The binder covers one face of a helix in the flagellar protein FlbD, along with the start of the loop that follows it. This surface is rich in charged side chains at one end and turns mostly hydrophobic toward the other. The binder is a 79-residue miniprotein with three helices.

Target sequence: MITLHRLGHTPEPFALNPDLIVTVEAAHDTYVTLSTGVRLSVTETMDEVVAEIRDWRVLILTRALASQPTTVHHL

Starting binder: SPERMARRAAELVENFRAVVEMPSVSDESLRLHFGIVERELRAEQRIEAAAPSPASRIYIGMGRAMLRLIEAELRRRAQ

Modelled complex:
Amino acid sequence: MITLHRLGHTPEPFALNPDLIVTVEAAHDTYVTLSTGVRLSVTETMDEVVAEIRDWRVLILTRALASQPTTVHHL
Amino acid sequence: SPERMARRAAELVENFRAVVEMPSVSDESLRLHFGIVERELRAEQRIEAAAPSPASRIYIGMGRAMLRLIEAELRRRAQ
Repeated sequence: MITLHRLGHTPEPFALNPDLIVTVEAAHDTYVTLSTGVRLSVTETMDEVVAEIRDWRVLILTRALASQPTTVHHL
Repeated sequence: SPERMARRAAELVENFRAVVEMPSVSDESLRLHFGIVERELRAEQRIEAAAPSPASRIYIGMGRAMLRLIEAELRRRAQ
């Protein structure tokens, strides 16, 4: 999950599963389109959204290595 | 900003290094994660080649650093 903020008078945080993101578009505002068809306006820039997704992936890899989940037969 | 992204990337790499160096992390896990990081780095390099950006260059640098950390630890263990 990554944390983004809805565009509005008082930006409200929400958690998003980044696997649901289809497109991130930079126009006047940043738009995140989900595989569900939902389109969200967020306060983050496109570069900030992409960075959040990349940071999340690195955090997941680091935690997986620390816990050694590869010894669990998910695969 | 690129500067903030680079600082954050450096923090993530340092956290990764600390985990790679843990004695409890097996050589098998290190080799598995090398493959995962290498595959992701290749994908990012293809994206960057098609649409160069400062953010893509930072992530490529991070992936390369992570691969070097795994390789260095495996070499250290083999001595």

All structures and binding effects described here are computed by a model, with none measured in a laboratory. Each variant is built on the best design so far, called the reference, and compared with it. Mutations are always in the binder.

## Three polar replacements

What happens when Leu12Asn, Val19Thr and Val37Thr are made together?

Prediction: The variant ranks lower, and its placement on FlbD is uncertain. In the reference, Leu12 lies against target Asp55, Val58 and Leu59, Val19 meets target Thr62, Leu65 and Ala66, and Val37 grazes target Leu61. Polar groups probably suit this largely hydrophobic surface poorly, though no single mutation can be blamed.

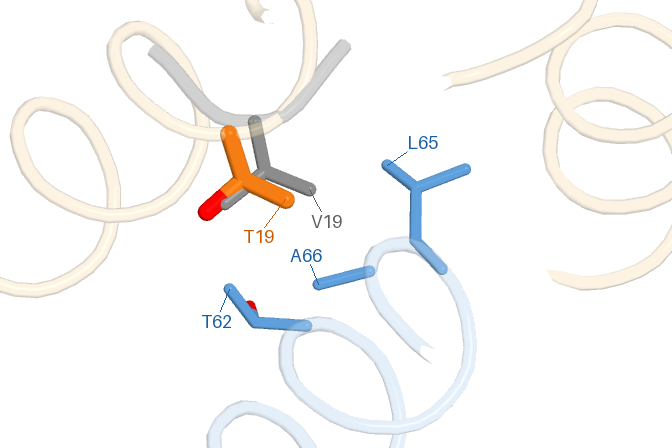
Val19Thr beside target Thr62, Leu65 and Ala66, with the old side chain gray, the new one orange and target residues blue. In every panel, a dashed line is a polar contact in that particular model; a bond that most other predictions lack is treated as absent in the text.

## A glycine in helix 3

Does Gly63Leu affect binding?

Prediction: Computed binding goes up, and this variant becomes the reference. Neither residue keeps a contact with FlbD, so the contacts offer no explanation. Leucine favors a helix more than glycine does and may steady the binder's own fold.

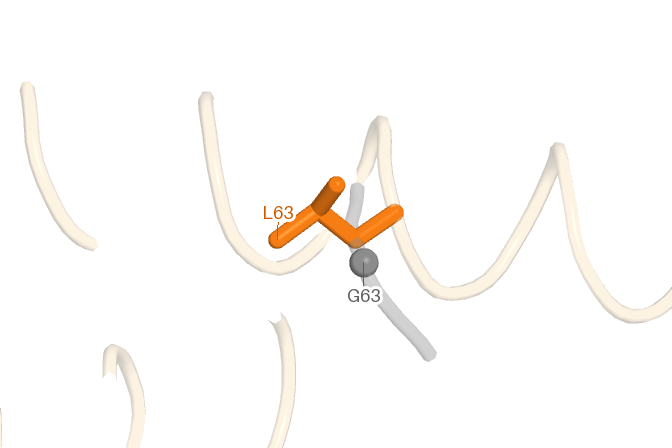
Gly63Leu, with no target residue near enough to show.

## Two tyrosines and a valine

How does the combination of Ser1Val, Leu12Tyr and Glu44Tyr fare?

Prediction: It is predicted to weaken binding greatly. Position 1 loses a backbone hydrogen bond to target Glu48, and position 44 loses its salt bridge to target Arg54. Tyr12 keeps target Asp55 but trades Leu59 for Val58, while binder Met66 gains target Leu61. Lost charge pairing and added bulk are both plausible causes.

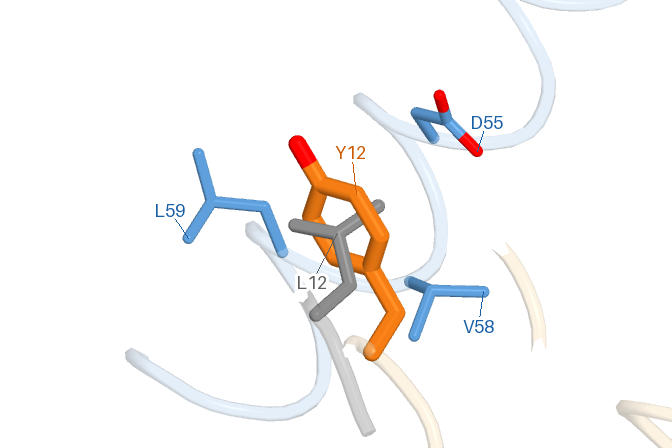
Leu12Tyr with target Asp55, Val58 and Leu59.

## Tryptophan at 62

What does Met62Trp do?

Prediction: This variant ranks far lower. Met62 rests on target Val58, midway along the covered helix, and with tryptophan there the binder cannot be placed reliably. A large, rigid ring may not fit where flexible methionine does.

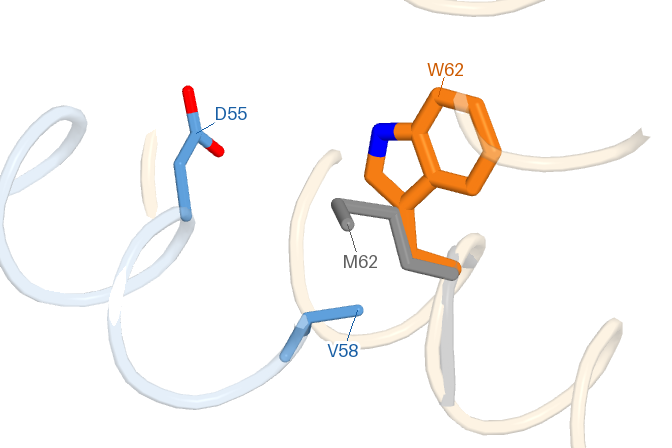
Met62Trp, overlaid on the reference's pose, with target Asp55 and Val58.

## Rearranging the acids

What follows from Glu40Tyr, Glu44Ala and Tyr59Asp?

Prediction: Computed binding goes down. The salt bridges from Glu40 to target Arg57 and from Glu44 to target Arg54 disappear. Tyr40 now leans on target Arg57 and Leu61, Asp59 pairs with target Arg54, and binder Leu12 reaches target Val58. These additions apparently fall short of replacing the original arrangement.

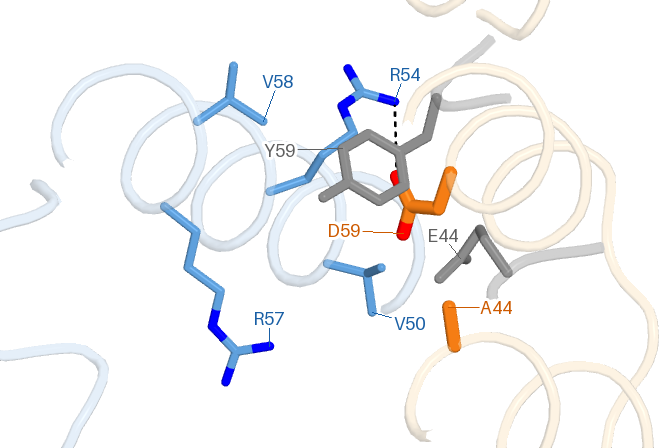
Tyr59Asp and Glu44Ala with target Val50, Arg54, Arg57 and Val58.

## Histidine at 40

What is the effect of Glu40His alone?

Prediction: The mutation is computed to be unfavorable. A salt bridge with target Arg57 gives way to a faint contact with target Leu61. Histidine is mostly uncharged, so the result suggests that a negative charge is useful here.

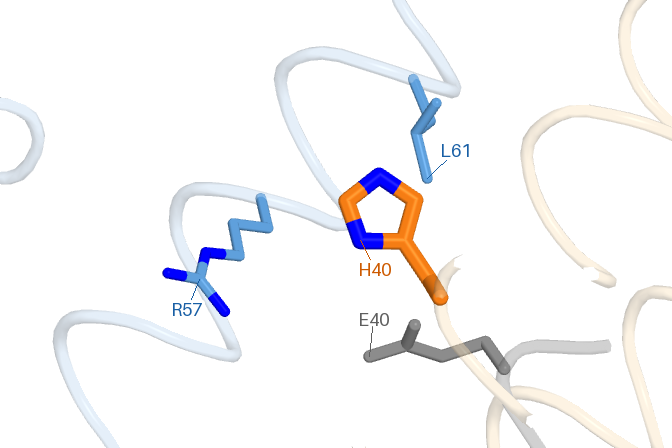
Glu40His with target Arg57 and Leu61.

## Changes in helices 1 and 3

Where do Arg8Gly, Leu12Arg and Tyr59Phe leave the design?

Prediction: It ranks lower. Gly8 gives up light contacts with target Asp55 and Leu59, and Arg12 leaves the same pair for target Val58. Phe59 stays against target Arg54, while binder Met5 loses target Asp47. Helix 1 may sit less well with a flexible glycine and without its leucine, but the effects cannot be separated.

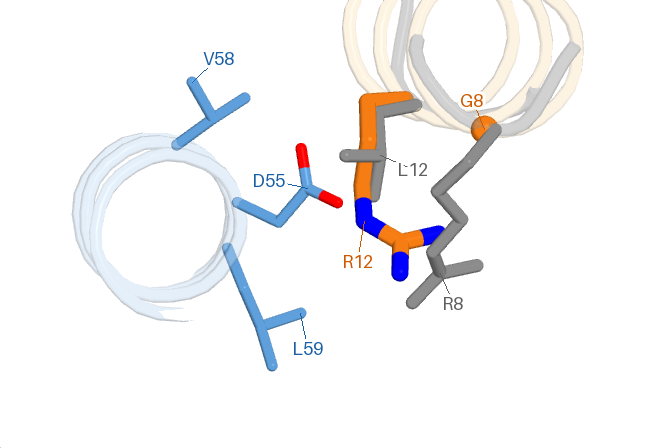
Leu12Arg and Arg8Gly with target Asp55, Val58 and Leu59.

## Leucine at 8

How does Arg8Leu compare with the reference?

Prediction: Modelled binding is weaker. Arg8 skims target Asp55 and Leu59, whereas Leu8 skims only the aspartate, and binder Leu12 also parts from target Leu59. A positive charge near that aspartate may help even without close contact.

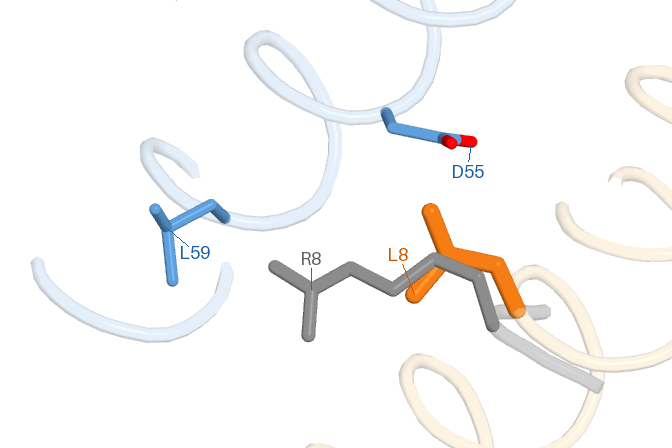
Arg8Leu with target Asp55 and Leu59.

## Lysine at 55

What comes of Ala55Lys?

Prediction: Computed binding goes down. Alanine only just reaches target Asp47 and Arg54, while lysine forms a salt bridge with the first and a backbone hydrogen bond with the second. Binder Met5, however, loses its contact with target Asp47. The long lysine may crowd this site, though the contacts do not clearly explain the drop.

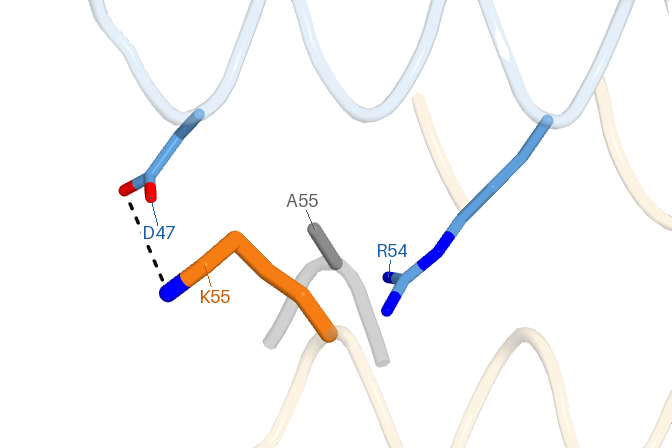
Ala55Lys with target Asp47 and Arg54.

## One mutation in each helix

What do Asn15Glu, Ser29Ala and Ala55Ser do together?

Prediction: They are predicted to strengthen binding, and all three enter the reference. Ser55 hydrogen bonds with target Asp47 and Arg54 and sits against target Ala51. Ala29 exchanges a slight contact with target Leu65 for a closer one with Gln68. Glu15 brushes target Thr62, as asparagine did, and now Leu59 too. Serine's compact hydroxyl is an appealing explanation, but the credit belongs to the set.

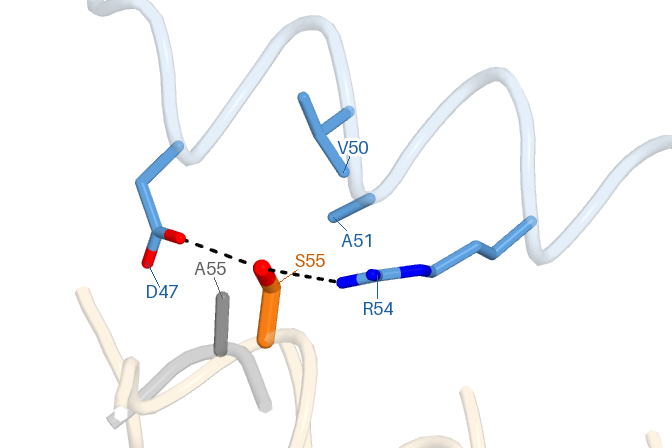
Ala55Ser with target Asp47, Val50, Ala51 and Arg54.

## Serine again at 29

Does the reversal Ala29Ser matter?

Prediction: The variant ranks about the same, and the reference keeps Ala29. Serine makes only glancing contact with target Leu65 and Gln68, and binder Ser55 loses target Ala51. The previous gain therefore probably owes more to position 15 or 55.

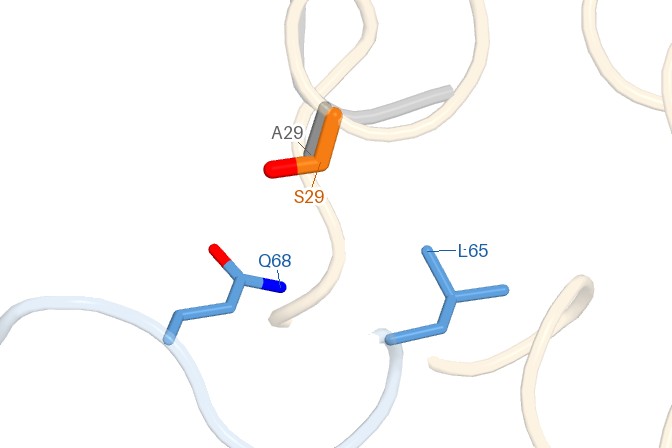
Ala29Ser with target Leu65 and Gln68.

## An isomer at 69

What if Leu69Ile moves a side chain's branch point?

Prediction: Computed binding is essentially unchanged, so Leu69 stays. Neither side chain has a lasting contact with FlbD, and their similar size and hydrophobicity may make them interchangeable here.

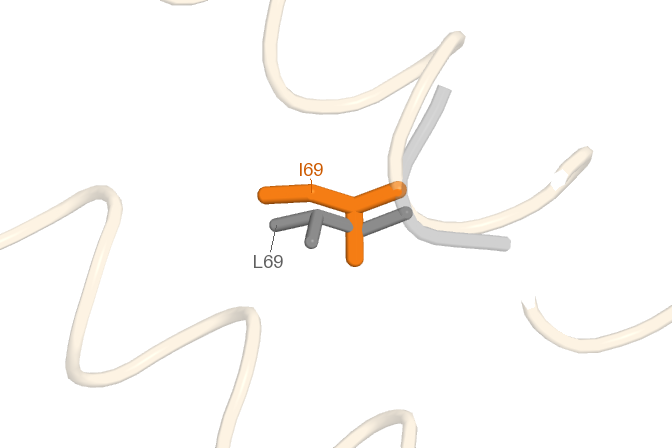
Leu69Ile, with no target residue within drawing range.

## Glutamate at 56

How does the design respond to Ser56Glu?

Prediction: It ranks about level, and the mutation is not kept. A marginal contact with target Arg54 becomes a salt bridge, but neighboring binder Ser55 loses its hydrogen bonds to target Asp47 and its contact with Ala51. The gain and losses may cancel.

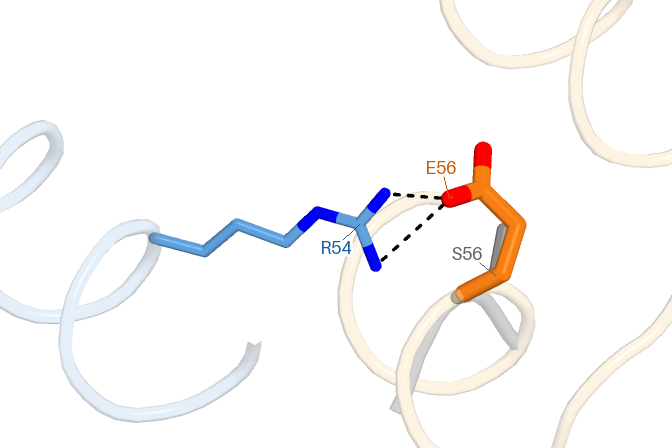
Ser56Glu with target Arg54.

## Lysine at 5

Does Met5Lys shift the balance?

Prediction: Modelled binding holds about steady, and Met5 remains. Methionine's contacts with target Asp47, Glu48 and Ala51 are replaced by a salt bridge to that aspartate. Binder Ser56 gains a hydrogen bond to target Arg54, while Ser55 loses its backbone bond to target Asp47 and its contact with Ala51. This looks like another even trade.

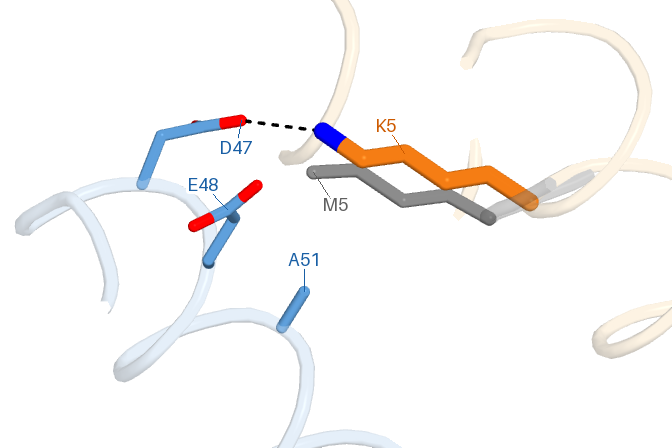
Met5Lys with target Asp47, Glu48 and Ala51.

## Alanine in the loop

What does shortening a side chain with Val25Ala do?

Prediction: It is computed to be roughly neutral and is not carried forward. Alanine still nestles against target Leu65, which may be all this position needs. Elsewhere, binder Ser55 loses contact with target Ala51.

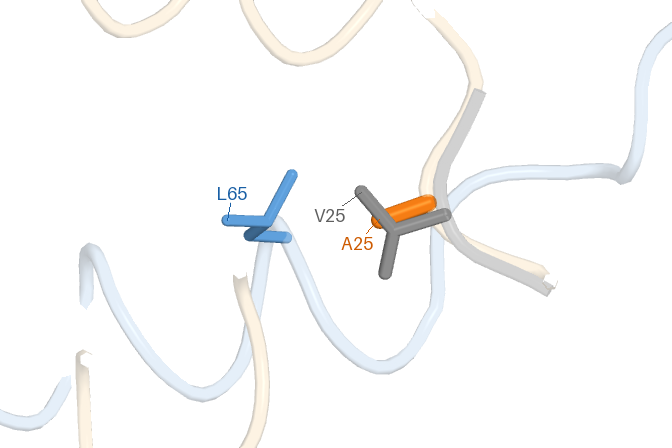
Val25Ala with target Leu65.

## The loop and helix 2

And if Val25Ala is joined by Glu28Lys and Glu40Asp?

Prediction: The ranking hardly moves, and the reference stands. Ala25 still meets target Leu65, position 28 has no stable partner on FlbD either way, and Asp40 preserves the salt bridge to target Arg57. Binder Ser24 gains a backbone hydrogen bond to target Gln68 and His33 gains target Leu61, while Tyr59 loses target Val58. Set beside Glu40His, this suggests that charge matters more than length at 40.

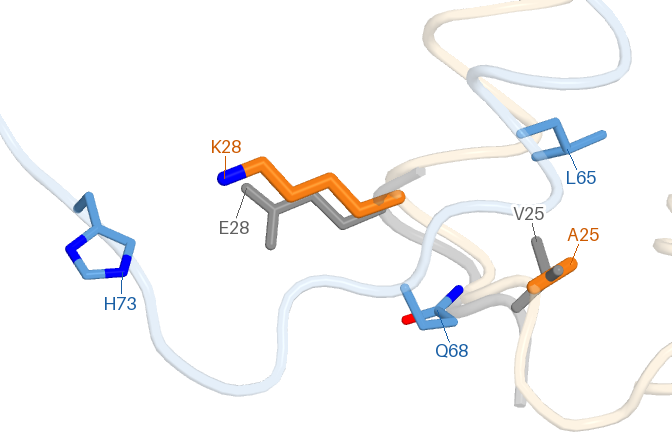
Val25Ala and Glu28Lys with target Leu65, Gln68 and His73.

## Arginine at 58

What is the effect of Ile58Arg?

Prediction: The mutation is computed to be favorable and joins the reference. Isoleucine makes no consistent contact with FlbD, whereas the long, positive arginine forms a salt bridge with target Asp55, the likely source of the gain. Binder Met66 also picks up target Leu61, although Met5 loses target Ala51 and Ser55 loses its hydrogen bond to target Arg54.

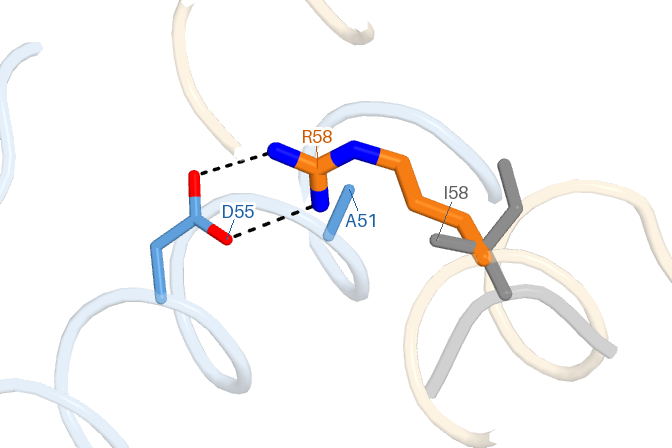
Ile58Arg with target Ala51 and Asp55.

## Arginine at 32

How does Leu32Arg fare?

Prediction: Computed binding stays much the same, so Leu32 is retained. Where leucine had no regular partner on FlbD, arginine hydrogen bonds to target Gln68, and binder His33 gains a hydrogen bond to the backbone of target Leu61. Such bonds may add little where water competes for the same groups.

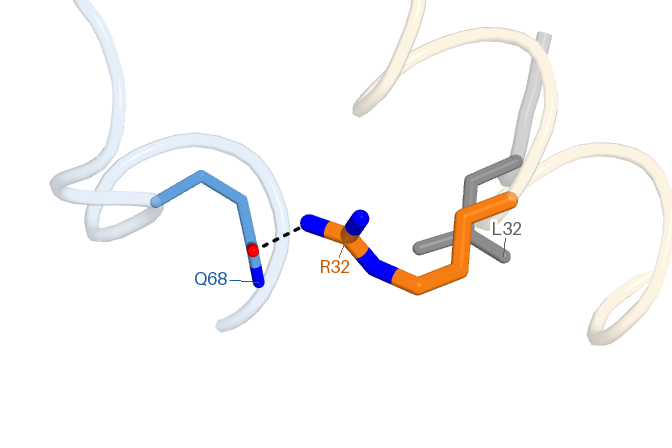
Leu32Arg with target Gln68.

## Tyrosine at 15

What happens with Glu15Tyr?

Prediction: The variant ranks alongside the reference and is not adopted. The ring settles against target Leu59 and Thr62, which glutamate only brushed. Binder Leu12 loses target Leu59 and Met66 loses target Leu61, so contact seems to be redistributed with little net benefit.

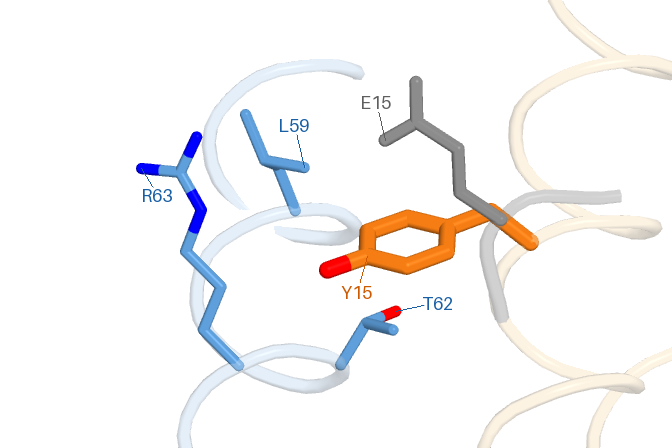
Glu15Tyr with target Leu59, Thr62 and Arg63.

## The resulting design

The best design carries Asn15Glu, Ser29Ala, Ala55Ser, Ile58Arg and Gly63Leu. It ranks far higher than the starting binder, and its interface is predicted with confidence.

Final sequence: SPERMARRAAELVEEFRAVVEMPSVSDEALRLHFGIVERELRAEQRIEAAAPSPSSRRYIGMLRAMLRLIEAELRRRAQ

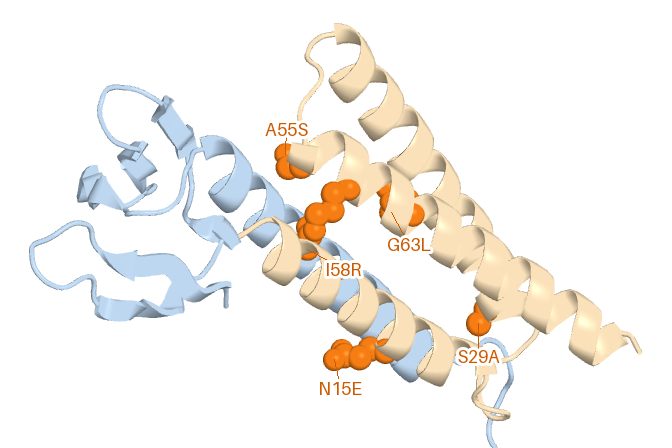
The final complex, with FlbD pale blue, the binder pale orange and side chains that differ from the start as orange spheres.

## What FlbD wants from a binder

The predictions favor a largely hydrophobic cover over the target helix from Val58 to Ala66. Binder Leu12, Phe16 and Val19 supply it from helix 1, while Val25, Leu30 and His33 gather around target Leu65, and binder Tyr59, Met62 and Met66 meet target Val58. Several of these positions were never mutated, so their role is inferred from the modelled structure.

At the charged end, the predictions favor acids at binder positions 40 and 44, facing target Arg57 and Arg54, and arginine at 58, facing target Asp55. A small hydrogen-bonding residue at binder position 55 appears to suit target Asp47, although serine was never introduced alone. Leucine at binder position 63 is preferred to glycine, perhaps because it supports the fold.

The predictions argue against tryptophan at binder position 62, lysine at 55, and the removal of Arg8 or the acid at 40. Every variant replacing Leu12 or Glu44 also ranks lower, though always with other mutations present. Extra contacts from positions 15, 32 and 56 leave computed binding about level, so a new contact is best judged together with whatever it displaces.